# Designing a minibinder against a DUF3365 domain-containing protein

The target is a DUF3365 domain-containing protein from a Gammaproteobacteria bacterium.

Target sequence: MPLTAWRLLARSGTRGLALCLALGVAMDAGSADDGIPRRQVADMLYEMAFANRKVYTRDVVQRLTLEEDVLTASERYLDEKGLPLPAQIFRLGAEEILDNTDDFWIALRSLDPINFANGPITPVEEQGLQAVAEDPSKPFYAEEKGLTGRPSLVAVYADVASVEACVSCHNGHPKSQKRDFELRDVMGGVIIRLFLD

Starting binder sequence: MLERIAKRLIKKLLKKPNLTPKEKRQIVREVMKEAKKEAREELDDDDDDDDDDDDDEDELEALFPKIEYYLIDLADDVVRELKKLRQ

Computed backbone of the complex, before any changes:
């Protein structure tokens, strides 16, 4: 009889006991840490912003401007009595966040912005926008300190051209530098800045 | 220029005790409006070229959000330090 057969039998008995002890310890976690990992918080904020912008684009803008043809969507929506563009509604929401909390902010930025104010504002944001342009299936995450030393998590998510109207408006805009976007191209990124102090 | 803008922000923040996030953000907006006006006046000043340079205006448009990020960061820091001193 090989000695290896006896070793396996003896080890099986002790493994069963160790497994029971491990399960007992895991089940004793009545005071488990209920903190959410910082990347997961950023993902949840992104998903909320993405879902609301998607619904606004589909059920308000597309429905009322294209399907029902009763309103327009315009950069000058207040002057033209129209609907704000999906990017504008996102940025209006970003200003409301800044009015109500110091814990995080959001931005919609691009390496090829129509308005130069919508380019990256830090090297980490630029790196993140480049990363999601190369691989839109993965978010980008990095820590960055502000000039006062305040730490933040910067999360960047690809902003993909999901409707033909977004592509047509960008490519035809007088101020656009890049005019060859196609449907499903990465046009920029959603940025979540989560403060860590 | 940036030092002057920062000093102006701090002065305005110190005038009002117990700032809300909205009041803090509005002070930042006020300071940014003044800074944009001053920067654009300097851009119009003393260039001898007959044509305005579109690159200069584009550079200012890209710069302003970077200045605003700094001012938001500074305002948050000042308000946090004031809260510590009151405890």

All structures and binding outcomes here are computed predictions, with no experiments behind them.

## Trial 1: Y69F, D73S and D77Y

Is predicted binding worse or better with Y69F, D73S and D77Y in the binder's helix 3?

Worse, so the starting design stays. Binder F69 still lies against target W105, I121, T122 and R193 but lacks the hydroxyl to hydrogen-bond with R193. Binder S73 loses the aspartate's hydrogen bonds to target L147 and T148, and binder Y77 makes no lasting contact where D77 touched T148. The trial cannot show which change is responsible.

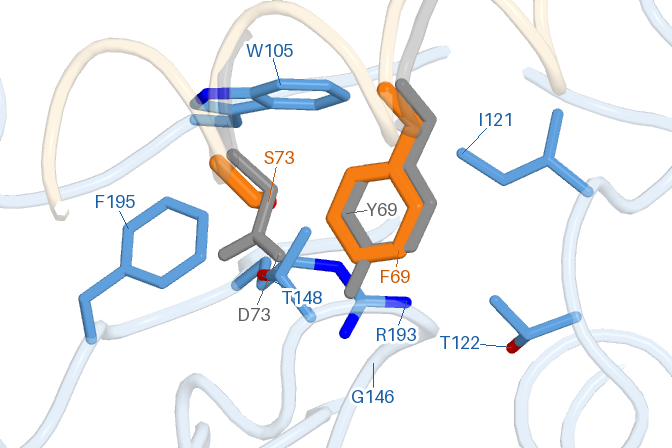
Y69F and D73S near target W105, I121, T148 and R193, with old side chains in gray, new ones in orange and target residues in blue. Here and below, any dashes link polar atoms that lie close in one sampled model; a bond that most other predictions lack is treated as absent in the text.

## Trial 2: K24Y

Would K24Y, in helix 2, help or hurt the interaction with the target?

It is predicted to hurt, and is dropped. Binder K24 forms a salt bridge with target D102, whereas tyrosine offers only a hydrogen bond. Next door, binder R25 gains contacts with target T101 and D102 but loses its salt bridge to target E95. This acidic patch seems to prefer a positive charge at binder position 24.

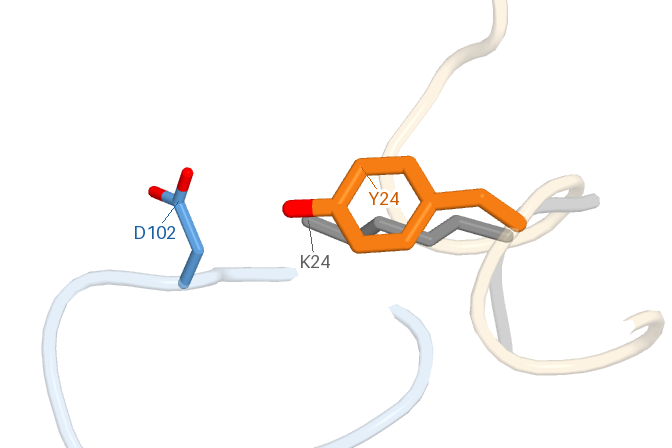
K24Y beside target D102.

## Trial 3: D76H

Does the D76H variant gain or lose affinity compared with the best design so far?

It gains predicted affinity, and D76H is carried forward. Binder D76, in helix 3, forms a salt bridge with target R150 but sits close to the negative target D102. Histidine rests against R150 and hydrogen-bonds to it, and binder R80 no longer crowds that positive residue. Relief of like-charge repulsion probably outweighs the lost salt bridge.

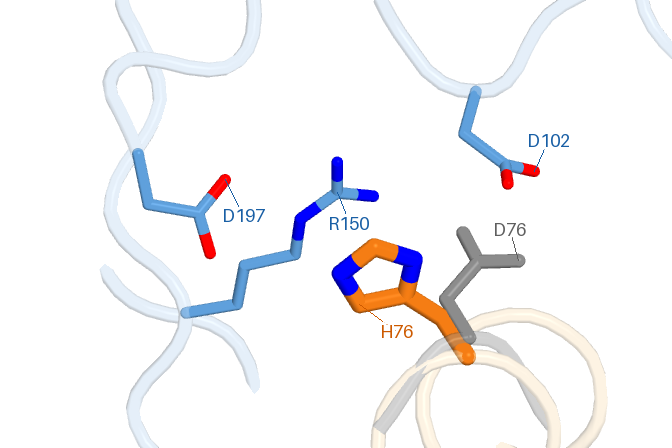
D76H among target D102, R150 and D197.

## Trial 4: Y69V

With Y69V, is binding to the target tightened or loosened?

Greatly loosened, by the look of the prediction, so tyrosine stays. Binder Y69 reaches target W105, I121, T122 and R193, while the short valine reaches only I121. Binder D73 also loses its hydrogen bonds to the target backbone at L147 and T148. A large ring appears necessary to fill this site.

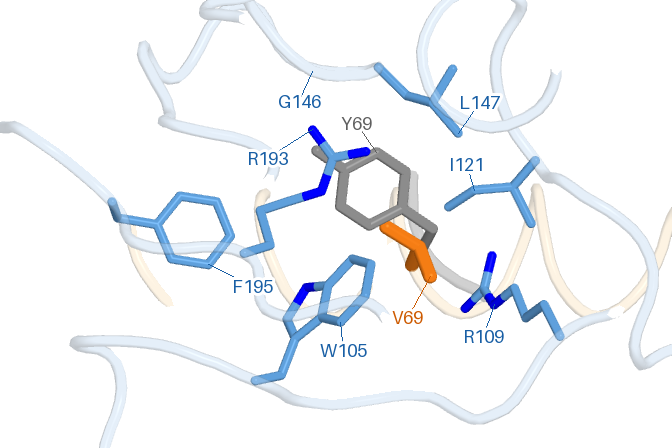
Y69V with target W105, I121, R193 and F195.

## Trial 5: K22R

K22R: keep or toss, binding-wise?

Either would do, since predicted binding is about the same, and the design retains lysine. Binder K22, in helix 2, only grazes target D99. Arginine forms salt bridges with target E96 and D99, and its backbone hydrogen-bonds to that of D99. These contacts bring no clear gain, perhaps because water competes well for the charged groups.

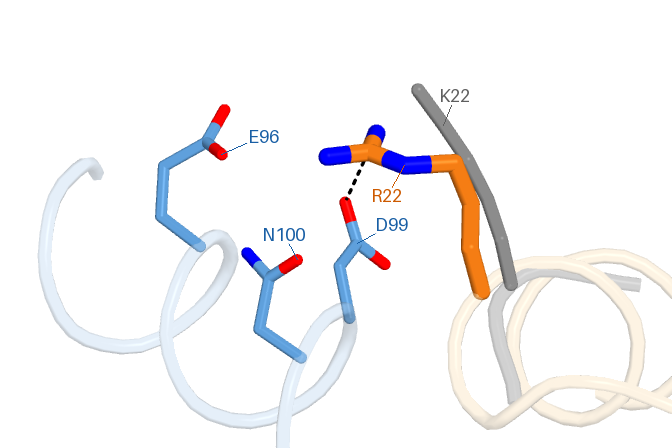
K22R near target E96, D99 and N100.

## Trial 6: R29T

Is binding worse or better with R29T, in helix 2?

Neither; computed binding is essentially unchanged, and arginine stays. Binder R29 forms salt bridges with target E95 and D99, while threonine has no stable contact. Binder R25 picks up a salt bridge with target D99, which may offset the loss.

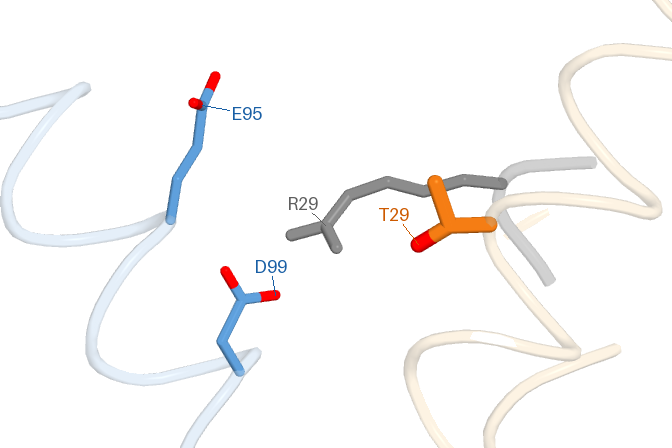
R29T with target E95 and D99.

## Trial 7: E61D

Would E61D, in helix 3, help or hurt the interaction?

Neither, really, according to the prediction, and it is not adopted. Binder E61 just brushes target N115, F116 and A117, and the shorter aspartate brushes only F116 and A117, so little seems to depend on this side chain. Elsewhere, binder D73 loses its hydrogen bonds to the target backbone while new contacts appear, including binder Y69 against target F195.

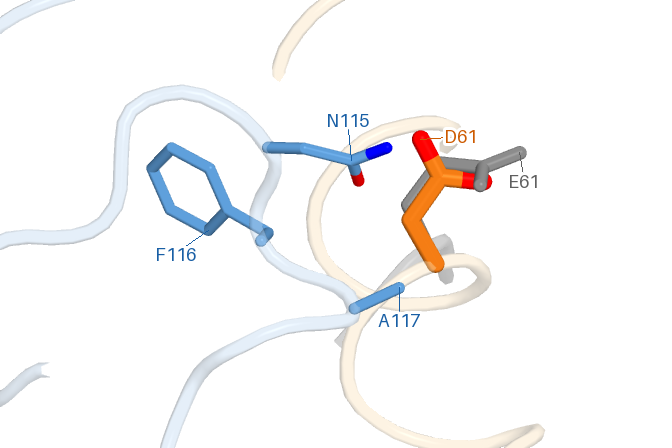
E61D beside target N115, F116 and A117.

## Trial 8: A62M, K66Y and H76W

Does a variant with A62M, K66Y and H76W, all in helix 3, gain or lose affinity?

It loses affinity in the model and is set aside. Binder positions 62 and 66 stay against target F116 and I121, respectively, and the new tyrosine hydrogen-bonds to the backbone of target P120. Binder W76 spreads over target D102, R150 and D197 but lacks the histidine's hydrogen bond to R150, and binder Y69 loses hold of target R193. The added bulk may disturb how the helix sits, though no single change can be blamed.

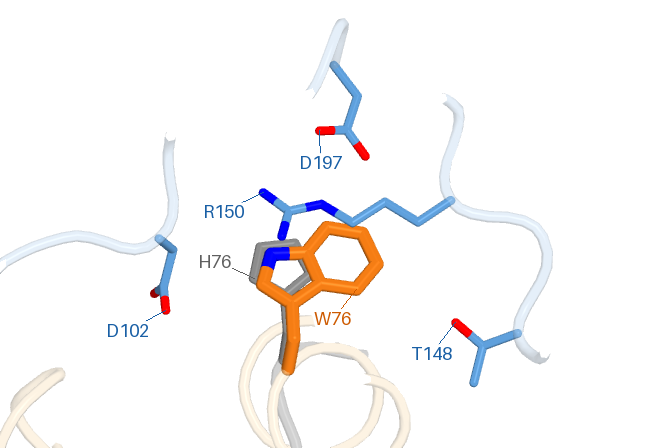
H76W among target D102, T148, R150 and D197.

## Trial 9: K66H, L74F and D77G

With K66H, L74F and D77G in helix 3, is binding tightened or loosened?

Sharply loosened, going by the prediction, and none of the changes is kept. Beforehand, binder K66 lies on target I121, binder D77 rests on target T148, and binder L74 skims that same threonine. The variant cannot be placed reliably on the target, so contacts cannot explain the result. Glycine tends to destabilize helices, which is one possible contribution.

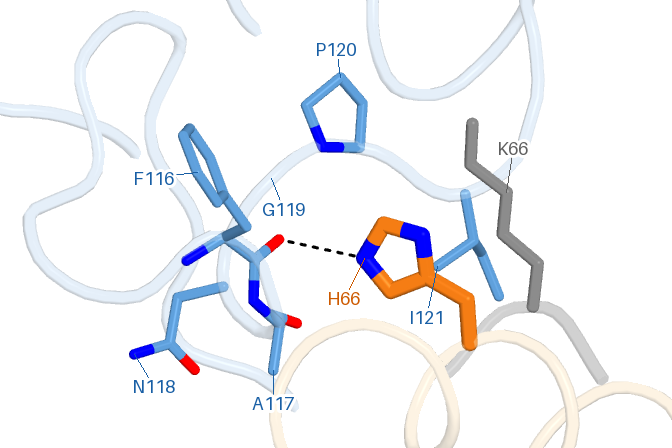
K66H near target F116, A117, P120 and I121.

## Trial 10: P65V, Y69F and D73N

P65V, Y69F and D73N, all in helix 3: keep or toss?

Toss; predicted binding is far worse. Binder V65 touches target A117 as proline does. Binder F69 keeps target W105 and I121 but loses T122 and R193. Binder N73 lies against target W105, T148 and R150 without the aspartate's hydrogen bonds to L147 and T148. As in trial 1, a variant altering both 69 and 73 fares poorly, but the individual effects are not separated.

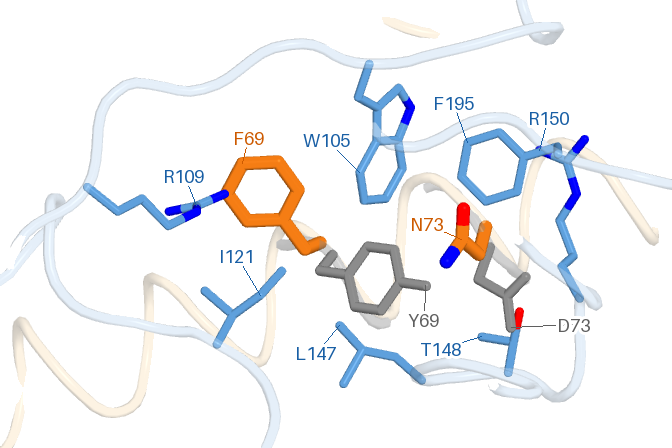
Y69F and D73N with target W105, I121, L147, T148 and R150.

## Trial 11: K22R, R25M and D58N

Is binding worse or better with K22R and R25M in helix 2 and D58N in helix 3?

Better, as predicted, and all three are carried forward. Binder R22 again forms salt bridges with target E96 and D99. Binder M25 gives up the arginine's contacts with target E95 and D99 but stays on target L98, a suitable partner for a nonpolar side chain. Binder N58 remains against target F116 while shedding a negative charge. Since K22R alone makes little difference in trial 5, the gain presumably involves R25M, D58N or the combination.

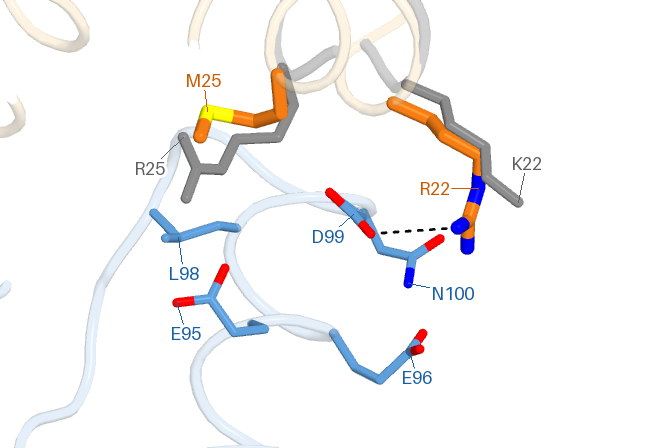
R25M and K22R near target E95, E96, L98 and D99.

## Trial 12: D77A

Would D77A help or hurt the interaction with the target?

Neither to any clear degree in the model, so aspartate stays. Alanine at binder position 77 touches target T148 just as aspartate does, suggesting that this contact needs no charge and little bulk.

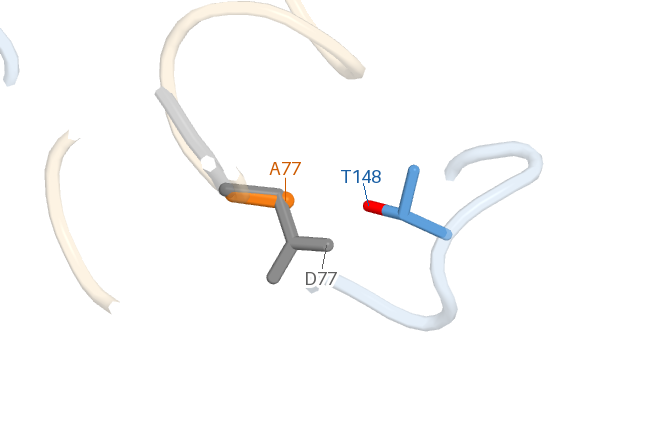
D77A beside target T148.

## Trial 13: A62Y, K66L and R80E

Does the binder gain or lose affinity with A62Y, K66L and R80E in helix 3?

It loses a great deal of predicted affinity, and the changes are discarded. Binder Y62 and L66 preserve the contacts with target F116 and I121. At binder position 80, however, a salt bridge with target D197 gives way to a negative charge close to target D102. Binder I72 also loses contact with target W105. The charge reversal is a plausible cause, although it is not tested alone.

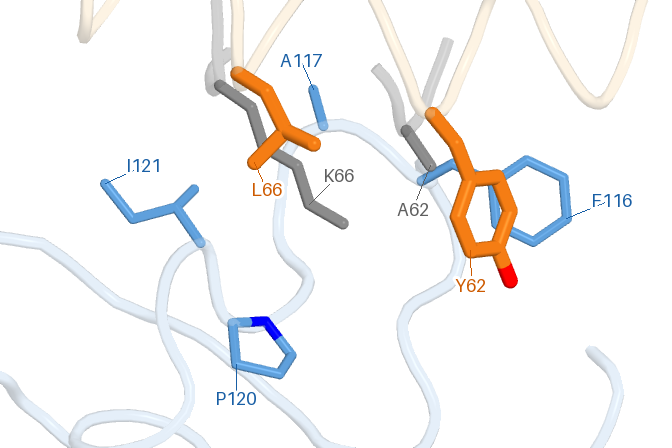
K66L and A62Y with target F116, A117, P120 and I121.

## Trial 14: R22S, R29Y and K66G

With R22S, R29Y and K66G, is binding tightened or loosened?

Much loosened, the prediction suggests, and the best design so far stands. The changes remove the helix 2 arginines that pair with target E95, E96 and D99, along with the helix 3 lysine that rests on target I121. No trustworthy bound arrangement emerges, so the new contacts are unknown. Lost charge attraction and a more flexible helix could both contribute.

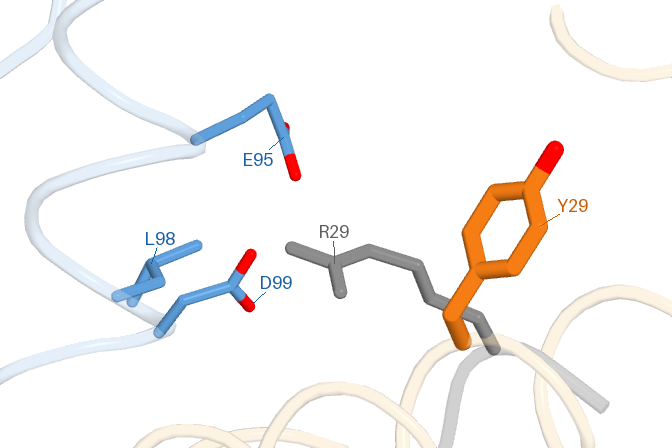
R29Y near target E95, L98 and D99, with the variant superimposed on the earlier design's pose.

## Trial 15: P65M

P65M: keep or toss, as far as binding goes?

Toss; computed binding worsens. Methionine touches target A117 as proline does, but a helical turn away, binder Y69 loses its contacts with target T122 and R193. Proline may shape helix 3 in a way that seats the tyrosine ring.

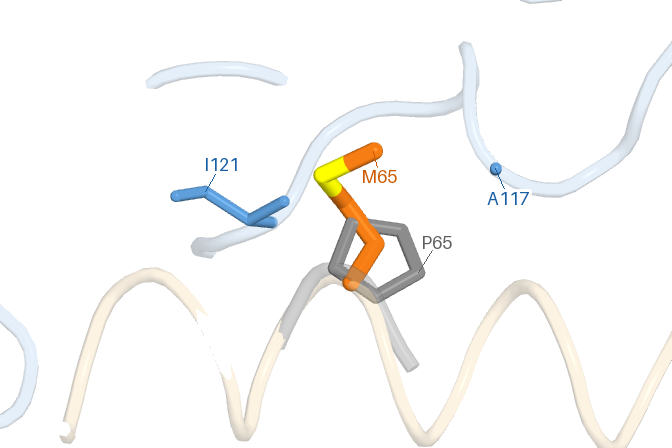
P65M beside target A117 and I121.

## Trial 16: Y69F

Is binding worse or better with Y69F on its own?

Neither; predicted binding is about the same, and tyrosine is retained. Binder F69 still contacts target W105, I121, T122 and R193, losing only the hydrogen bond to R193. Set beside the valine of trial 4, this suggests that the ring matters much more than the hydroxyl. It also hints that the losses in trials 1 and 10 depend on the accompanying changes, which in both cases include replacing binder D73.

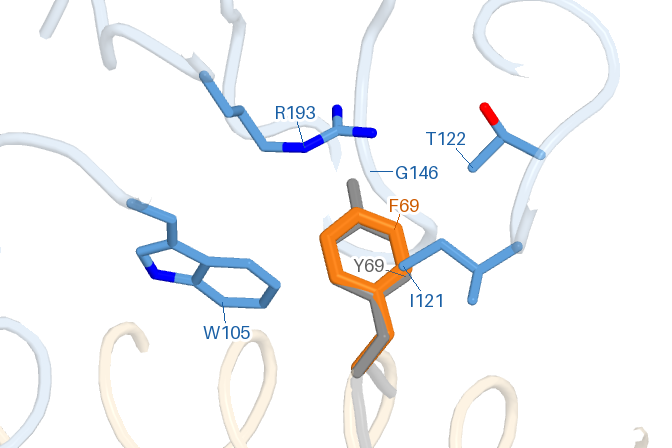
Y69F among target W105, I121, T122 and R193.

## Trial 17: I72M

Would I72M, in helix 3, help or hurt the interaction?

Neither is expected, and isoleucine stays. Both nonpolar side chains fit against target L98 and W105. Binder D73 loses its hydrogen bonds to target L147 and T148, while binder Y69 and Y70 gain contacts with target G146, F195 and T148. Either the new packing compensates or those hydrogen bonds contribute only modestly.

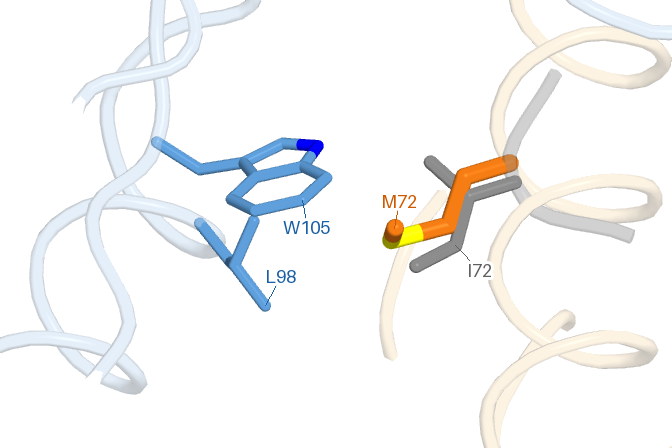
I72M with target L98 and W105.

## What does this target want from a binder?

The best design overall comes from trial 11. It carries K22R, R25M, D58N and D76H, has a confidently modelled interface, and is predicted to bind far better than the start.

Final binder sequence: MLERIAKRLIKKLLKKPNLTPREKMQIVREVMKEAKKEAREELDDDDDDDDDDDDDENELEALFPKIEYYLIDLAHDVVRELKKLRQ

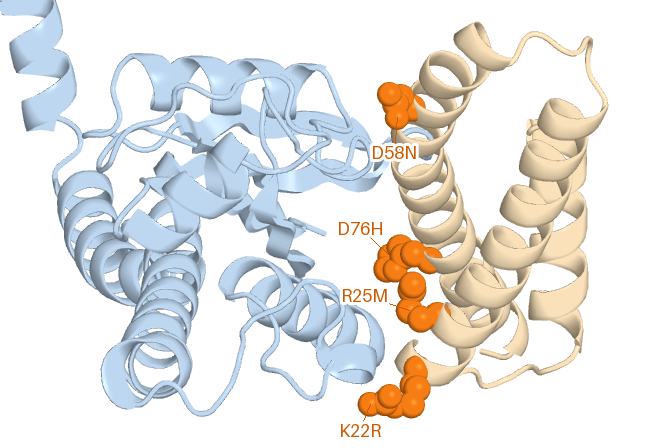
The final complex, with the target in pale blue, the binder in pale orange and side chains that differ from the start as orange spheres.

On binder helix 3, the predictions favor an aromatic ring at position 69, either tyrosine or phenylalanine, against target W105, I121, T122 and R193. Beside it, binder position 72 accepts isoleucine or methionine against target L98 and W105. At binder position 76, between target D102 and R150, histidine is favored over aspartate, and at 65 proline is favored over methionine. Binder D73, facing target L147 and T148, and binder R80, paired with target D197, look worth keeping, although both are replaced only alongside other changes. Binder positions 61 and 77 tolerate the shorter aspartate and alanine, respectively.

On binder helix 2, the predictions favor positive charges facing the target's acidic residues, most clearly binder K24 with target D102. Binder M25 on target L98 does well in combination with binder R22 and N58. Not every salt bridge matters, since adding them at binder position 22 or removing them at 29 has little predicted effect alone.

The predictions argue against a small side chain at binder position 69 and against exchanging the lysine at 24 for tyrosine. With less certainty, because the evidence comes from combined changes, they also disfavor a negative charge at 80, glycines in helix 3 and several bulky additions along that helix at once.